A protein surface built largely from small nonpolar side chains poses a chemical problem: each valine, proline or alanine offers little area to bury, so a binder must cover several at once while accommodating the charges around them. The target here, the inhibitor of g-type lysozyme from Avibacterium, presented such a site across its strands and adjoining loops. The binder was a nanobody. All structures and effects described below were computed, and none was confirmed by experiment.

The target sequence: MKRLMLPLLGLGALFTLAGCAESSSKTENVPQVVIENQGFIQHYKGKIVGYDFKSYHFKANAGQVVTLTLKTTGDAEAFLFDREGYIYGEPYVLPLSGDHEVRVAQPRNSARKGKSASYELEIKVE

The starting nanobody: EVQLVESGGGVVQPGGSLRLSCAASGSTFGLIAMAWYRQAPGKQRELVALINSGGGLYSADSVKGRFTISRVNAKDTVYLQMNSLRPEDTALYYCYMLLERDSLFTTYWGQGTLVTVSS

The predicted pose of the binder on its target:
Amino acid sequence: MKRLMLPLLGLGALFTLAGCAESSSKTENVPQVVIENQGFIQHYKGKIVGYDFKSYHFKANAGQVVTLTLKTTGDAEAFLFDREGYIYGEPYVLPLSGDHEVRVAQPRNSARKGKSASYELEIKVE
Amino acid sequence: EVQLVESGGGVVQPGGSLRLSCAASGSTFGLIAMAWYRQAPGKQRELVALINSGGGLYSADSVKGRFTISRVNAKDTVYLQMNSLRPEDTALYYCYMLLERDSLFTTYWGQGTLVTVSS
Repeated sequence: MKRLMLPLLGLGALFTLAGCAESSSKTENVPQVVIENQGFIQHYKGKIVGYDFKSYHFKANAGQVVTLTLKTTGDAEAFLFDREGYIYGEPYVLPLSGDHEVRVAQPRNSARKGKSASYELEIKVE
Repeated sequence: EVQLVESGGGVVQPGGSLRLSCAASGSTFGLIAMAWYRQAPGKQRELVALINSGGGLYSADSVKGRFTISRVNAKDTVYLQMNSLRPEDTALYYCYMLLERDSLFTTYWGQGTLVTVSS
């Protein structure tokens, strides 16, 4: 028998991202759909030299969409570390929940030459 | 095993509308997200719109205000309403689903439905 019914299984993780608001009347009268996929934007500035890289961590759920934007004075690139199929500048659907790492580094050719790059990184999660 | 079948593609004039649909066969237990991607000739496949199991929505900037993704939970069907179509929207449109089962995340793709926008 083919099942076409989907449970809303992705609801559970957002509590830590939303923070707990103190509430004296959290009612249980609502089958509450927790907004577990609230988007956010993080901004960072940095500088790298040679083979150096910077790591930026964020928490997000499977099924959220990440877009990285990098402005740089040099050849720096931003990418999601250990995420198959990531392409810079393209929105990326997260394949798992938890901690995710963005790295800013230089291509091997620029790193070998000892180049430096200053940058501004935007991590957008939707 | 899940199989995705798209429909609703066709040829329309600029400014026209189409509604794409994608039906899943097989069990979709563990569904995390449903989405539409598109691929124009000579370009990489791109994410157009996504709805996740928590109700979160994504739309690419190029289609915001024109395309709307929606879903029918009881049927495991996702729709893409495309309004104010432009020639640059011409592409093969793919349905996508992300599922989690036994801590394994799996993606499923449809075969695609062609949308052509031309005067």

Residues are numbered sequentially along each chain, without an antibody numbering scheme. At the outset, the binder's framework residue L47 and CDR2 residues L50 and Y58 gathered around target V65, with L47 and L50 also reaching target V93, L47 and Y58 reaching P91, and Y58 meeting E126. Binder N52 lay against target G63, I32 in CDR1 against A62, and F105 in CDR3 against A62, P95 and L96. Each step was built on, and compared with, the best design so far, called the incumbent.

The first step, L99→R/E100→A/R101→S/L104→D, was predicted to be advantageous and gave a new incumbent. None of these CDR3 positions had made steady contact with the target. Afterwards A100 brushed target A62 and P95, S101 and D104 brushed target L96, and R99 remained free. The pose shifted, and binder F105 lost target A62. Such light contacts did not explain the gain, and no single substitution could be credited.

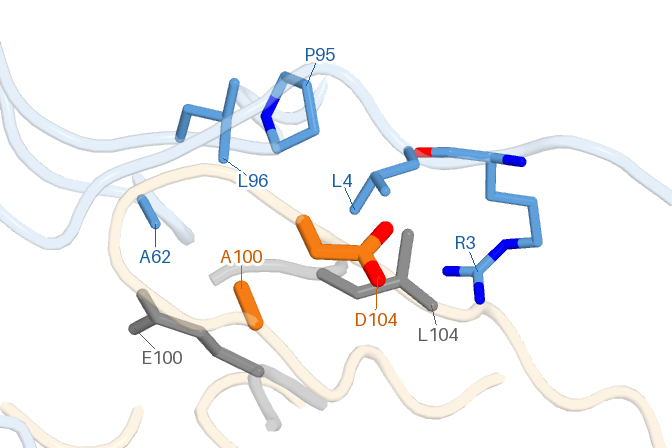
Binder L104→D and E100→A near target A62, P95 and L96, with the old binder laid onto the new pose, old side chains in gray, new ones in orange and target residues in blue. Here and below, any dashes link polar atoms that lie close in one sampled model; only those that persist from model to model count as bonds in the text.

With I32→Q/D104→Q, predicted affinity was much lower, and the incumbent stayed. Binder I32 had rested on target A62, while D104 had only grazed target L96. The variant could not be placed reliably on the target, so its new contacts were unknown. Either the polar amide at 32 or the loss of charge at 104 might have been responsible.

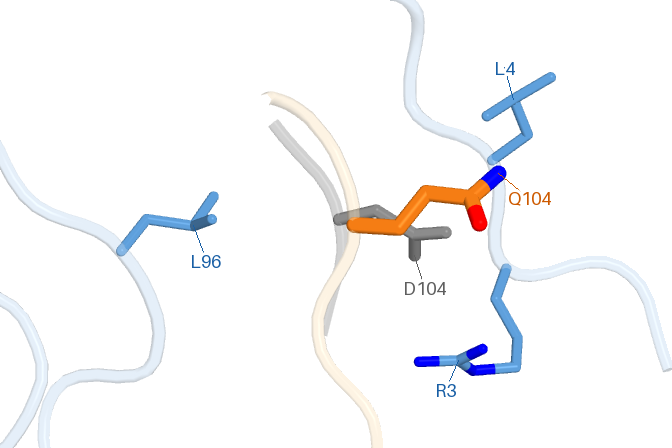
Binder D104→Q, laid onto the earlier pose, with target R3, L4 and L96.

L50→W/Y58→V was predicted to be severely damaging and was discarded. Binder L50 had covered target V65 and V93, and Y58 had spanned target V65, P91 and E126. No dependable pose emerged for the variant. Both replacements were hydrophobic, which suggested that shape mattered too: tryptophan may have crowded the valines, while valine may have been too short to replace the tyrosine ring.

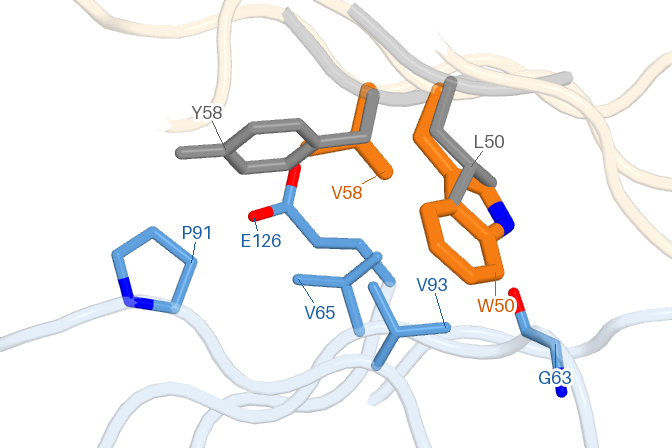
Binder L50→W and Y58→V, laid onto the earlier pose, among target G63, V65, P91, V93 and E126.

Predicted affinity was also lower for A33→V/D102→F, which was set aside. Binder A33 in CDR1 had lightly touched target G63, and D102 in CDR3 had done the same with target L11. Phenylalanine might seem a natural partner for leucine, but the binding arrangement became uncertain. A branched side chain at 33 may have lacked room, though the pair left the cause open.

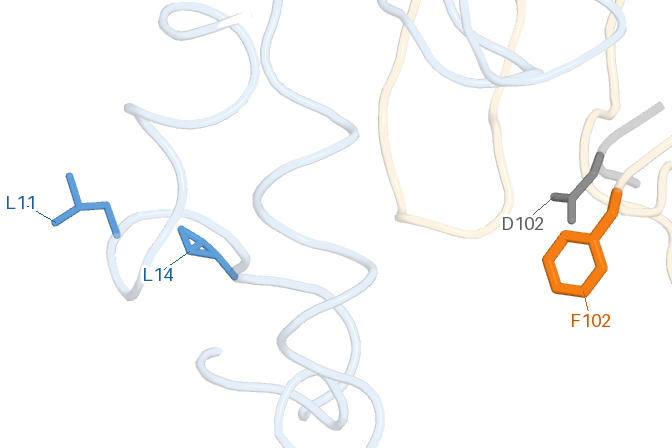
Binder D102→F with target L11 and L14.

The pair G55→R/D102→H was predicted to be strongly damaging, leaving the incumbent in place. Binder G55 in CDR2 had no steady partner, and D102 had only its faint contact with target L11. The variant's position was unresolved, and those contacts explained little. Glycine permits backbone angles that other residues resist, so arginine may have disturbed the loop.

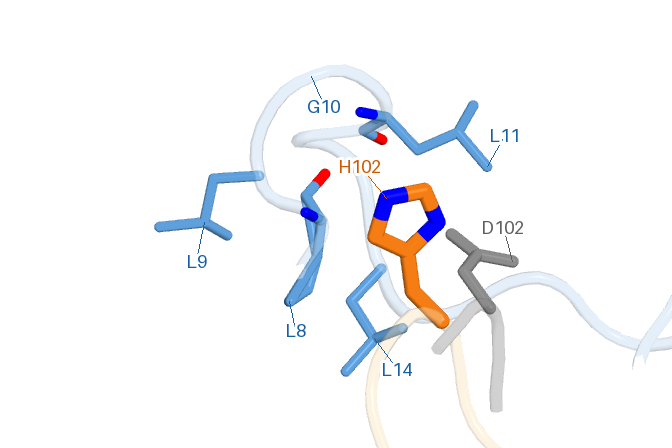
Binder D102→H, laid onto the earlier pose, beside target L8, L9, G10, L11 and L14.

I32→V/A33→L gave much lower predicted affinity and was dropped. It shortened the side chain on target A62 and enlarged the one beside target G63, and no reliable complex resulted. Both enlargements of binder A33 had now accompanied losses, consistent with a tight space there, although neither was made alone.

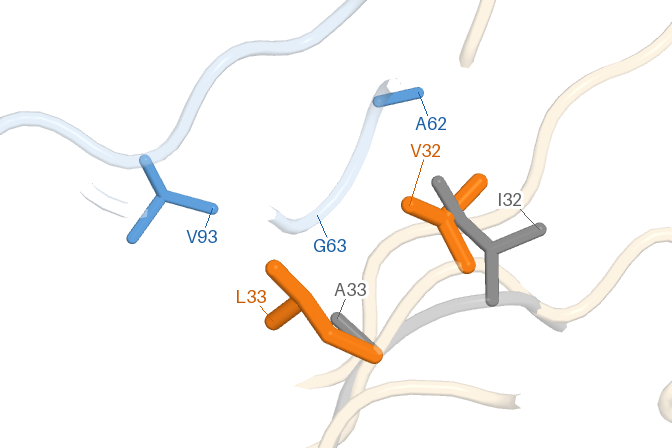
Binder I32→V and A33→L, laid onto the earlier pose, near target A62, G63 and V93.

For S53→P/F105→H the prediction was again severely damaging, and the incumbent was kept. Binder S53 had made no steady contact, whereas F105 had lain on target P95 and L96. The variant found no convincing placement. Histidine is smaller and more polar than phenylalanine and plausibly suited that nonpolar pair less well, but proline could equally have distorted CDR2.

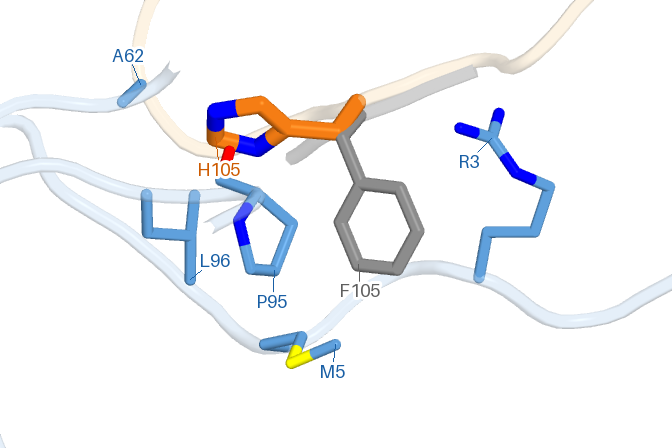
Binder F105→H, laid onto the earlier pose, with target A62, P95 and L96.

F29→S/G30→N was predicted to be highly advantageous, and the variant became the incumbent. Neither CDR1 position touched the target steadily before or after, so direct contacts could not account for the gain. The pose did shift. Removing a large ring and replacing a flexible glycine may have changed how the loop lay and how the nanobody settled.

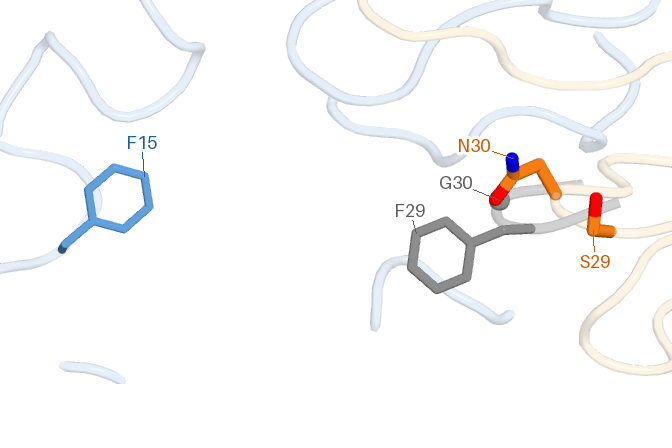
Binder F29→S and G30→N with target F15.

The step Y58→W/L98→A/D102→G/F105→Y was predicted to be tolerated, with essentially no change, and did not displace the incumbent. The pose, however, was different, and the aromatic residues traded sites. Binder W58 moved to target A62 and P95, while Y105 left P95 and L96 to take over target V65, P91 and E126, hydrogen bonding to the glutamate. Binder A98 lost the light contacts of leucine with target V93, L94 and P95, and G102 came to skim target G89, E90 and P91. Both patches thus still held a ring, which may explain the even result.

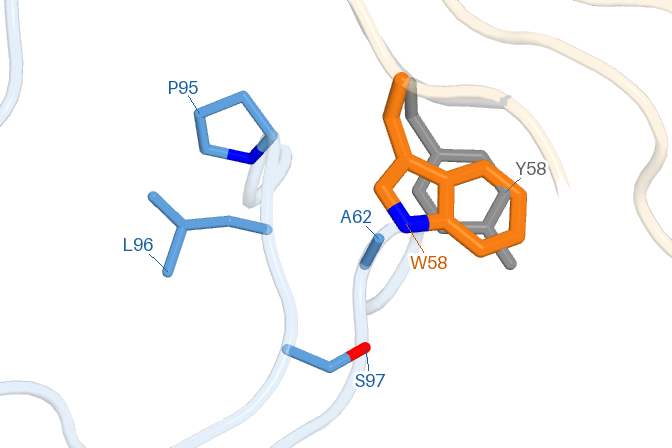
Binder Y58→W beside target A62, P95, L96 and S97, with the old binder laid onto the new pose.

Predicted affinity was lower after L31→I/Y58→W/R99→D/A100→E, so it was not carried forward. Here binder W58 stayed on target V65, P91 and E126 and added a hydrogen bond to E126; the other substituted positions had no steady contacts before or after. As the pose shifted, binder Q44 gained target I87 and L47 gained V93. However, binder L50 lost target V65, N52 lost its packing and backbone hydrogen bond with target G63, and binder E46 approached the like charge of target E90. These costs apparently outweighed the new hydrogen bond.

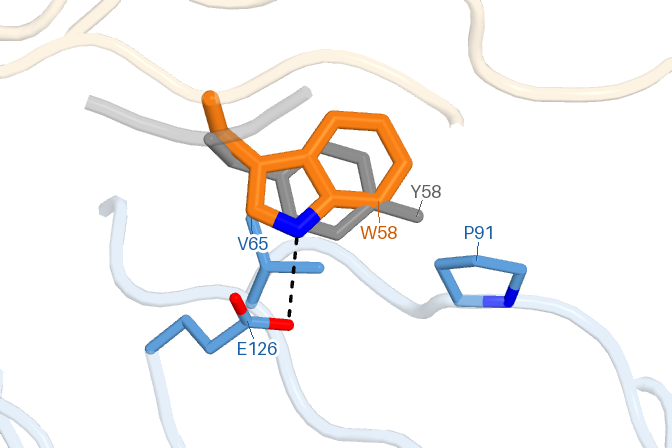
Binder Y58→W with target V65, P91 and E126.

Y58→M/D104→Y was predicted to be very damaging and was rejected. Binder D104 had by now no steady contact, while Y58 still covered target V65, P91 and E126. The variant had no trustworthy pose. Methionine lacks both a flat ring and a good hydrogen bond donor for glutamate, but the tyrosine at 104 was also a possible cause.

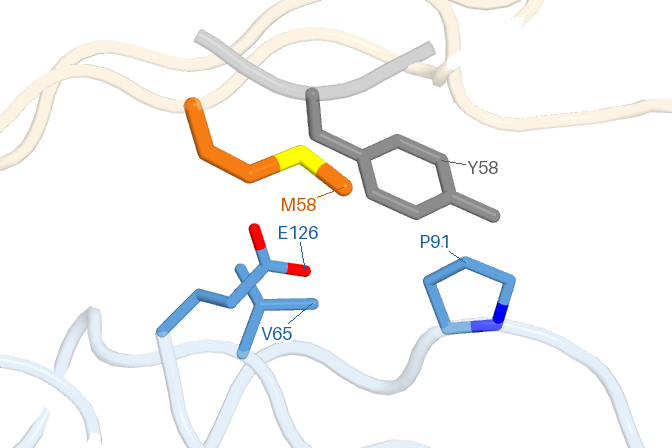
Binder Y58→M with target V65, P91 and E126.

With D104→Y/F105→Y, predicted affinity was far lower, and the incumbent stood. Position 104 remained out of contact, the pose shifted, and binder Y105 kept target P95 but lost L96. The added hydroxyl may have fitted this nonpolar patch poorly; when Y105 was tolerated earlier, it had lain elsewhere, beside a glutamate. Yet every replacement of binder D104 had accompanied a large loss, so an indirect role for the aspartate was also plausible.

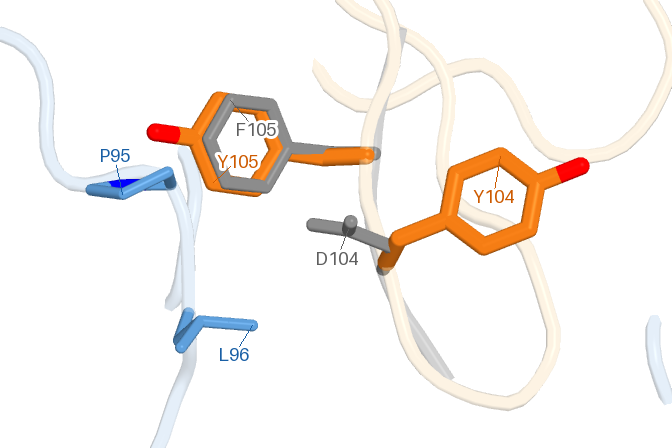
Binder F105→Y and D104→Y near target P95 and L96, with the old binder laid onto the new pose.

L98→A/S103→G was predicted to be damaging and was not retained. Alanine gave up the glancing contacts of binder L98 with target V93, L94 and P95, while position 103 had no steady partner in either form. In the shifted pose, binder L47 gained target P91, but F105 lost target L96. A smaller side chain and a more flexible backbone may have left CDR3 less well supported in this orientation.

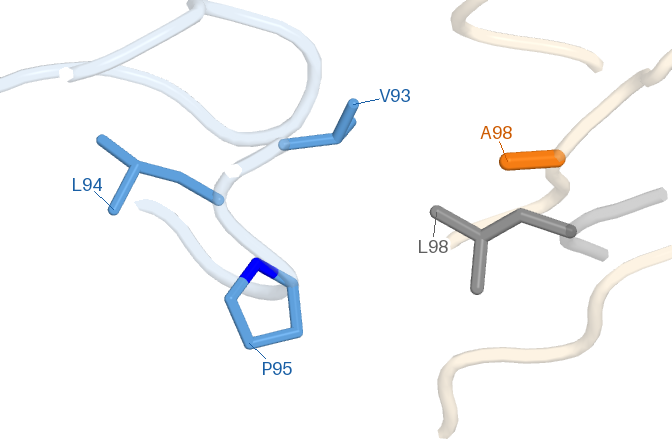
Binder L98→A with target V93, L94 and P95.

Much lower predicted affinity followed L50→Y/L98→E/S103→T/F105→Q, and the incumbent was unchanged. Binder L50 had sat on target V65 and V93, L98 at the edge of target V93 to P95, and F105 on P95 and L96; S103 had been free. No reliable arrangement was found. The step brought polar or charged groups to largely nonpolar surfaces, where shedding their water would probably have been poorly repaid.

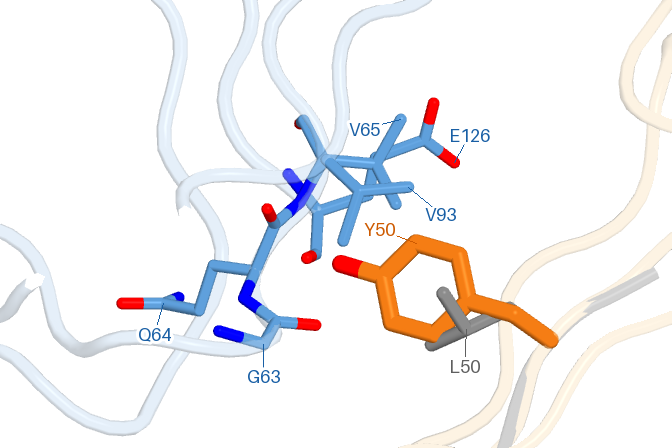
Binder L50→Y, laid onto the earlier pose, among target G63, Q64, V65, V93 and E126.

I32→E/L57→G was predicted to be advantageous and supplied the next incumbent. Binder E32 only brushed target A62, where isoleucine had packed, so that packing was apparently dispensable. Binder L57 had made no steady contact, but G57 lightly touched target V34 and E126. The pose shifted, bringing binder I51 onto target V33 and V34, and L47 onto P91. Removing the leucine side chain may have let CDR2 approach more closely, although the substitutions were not separated.

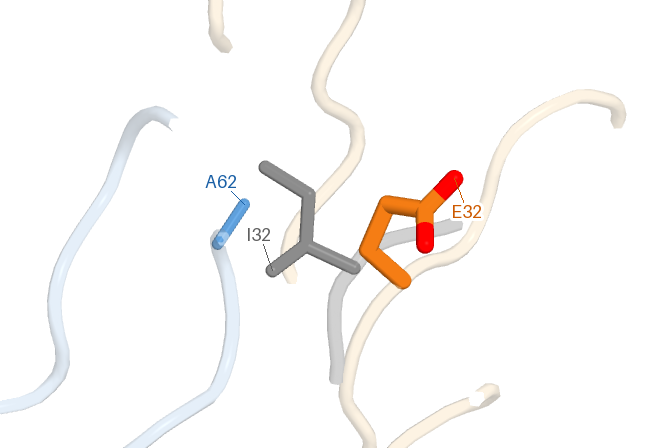
Binder I32→E beside target A62, with the old binder laid onto the new pose.

L50→E/G56→M/Y58→D/F105→Y was predicted to be severely damaging and was discarded. Binder L50 and Y58 had shared target V65, G56 had skimmed target V34 and I35, and F105 had covered target P95 and L96. The variant could not be positioned with confidence. Its acids would have faced nonpolar residues, with D58 also near target E126, so buried charge and repulsion were plausible causes, as was crowding by methionine.

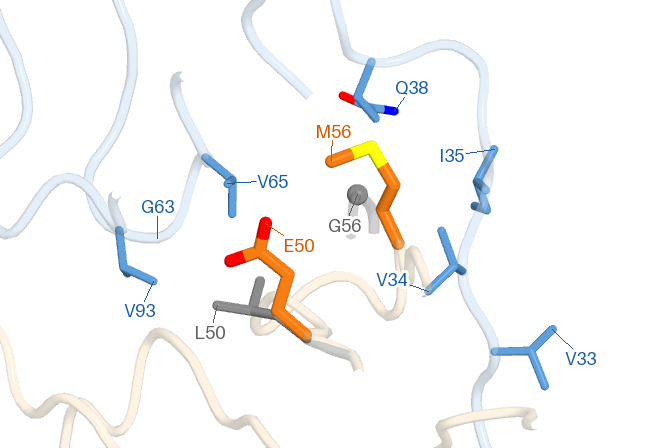
Binder L50→E and G56→M, laid onto the earlier pose, near target V33, V34, I35, G63, V65 and V93.

The best design overall combined L99→R/E100→A/R101→S/L104→D, F29→S/G30→N and I32→E/L57→G. Its predicted affinity was much higher than that of the start, and its interface was modelled with confidence.

Its sequence: EVQLVESGGGVVQPGGSLRLSCAASGSTSNLEAMAWYRQAPGKQRELVALINSGGGGYSADSVKGRFTISRVNAKDTVYLQMNSLRPEDTALYYCYMLRASDSDFTTYWGQGTLVTVSS

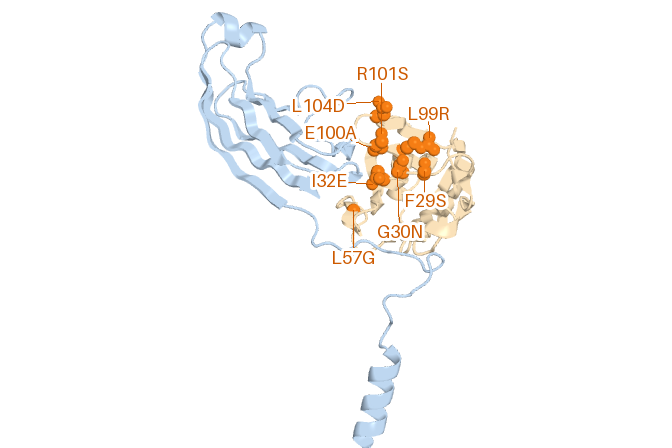
The whole final complex, with the target in pale blue, the binder in pale orange and side chains that differ from the start as orange spheres.

The predictions favored a nonpolar core of well-matched shape. That meant binder L47 and L50 around target V65, with L50 and Y96 on target V93, and an aromatic ring at 58 across target V65, P91 and E126, where tryptophan brought no overall gain over tyrosine. On the neighboring patch, they favored binder L98 against target A62 and P95, and F105 against P95 and L96.

Around this core, the favored design held the target's backbone. Binder N52 hydrogen bonded to the backbone of target G63, and binder G55, R71 and A74 made backbone hydrogen bonds with target I35, Q32 and E28, respectively. Binder N73 also bonded to target Q32, while I51 covered target V33 and V34, and V72 met target N29 and P31. Binder K64 remained near the like charge of target K124, a feature no step tested.

Because substitutions always came in groups, the warnings were inferences. The predictions disfavored bulky or charged residues at binder position 50, nonaromatic ones at 58, more polar ones at 105 when it faced target P95 and L96, enlargement of A33 and replacement of D104. What they favored was keeping the central side chains intact and varying loop positions at the margins, as with S29, N30, E32 and G57.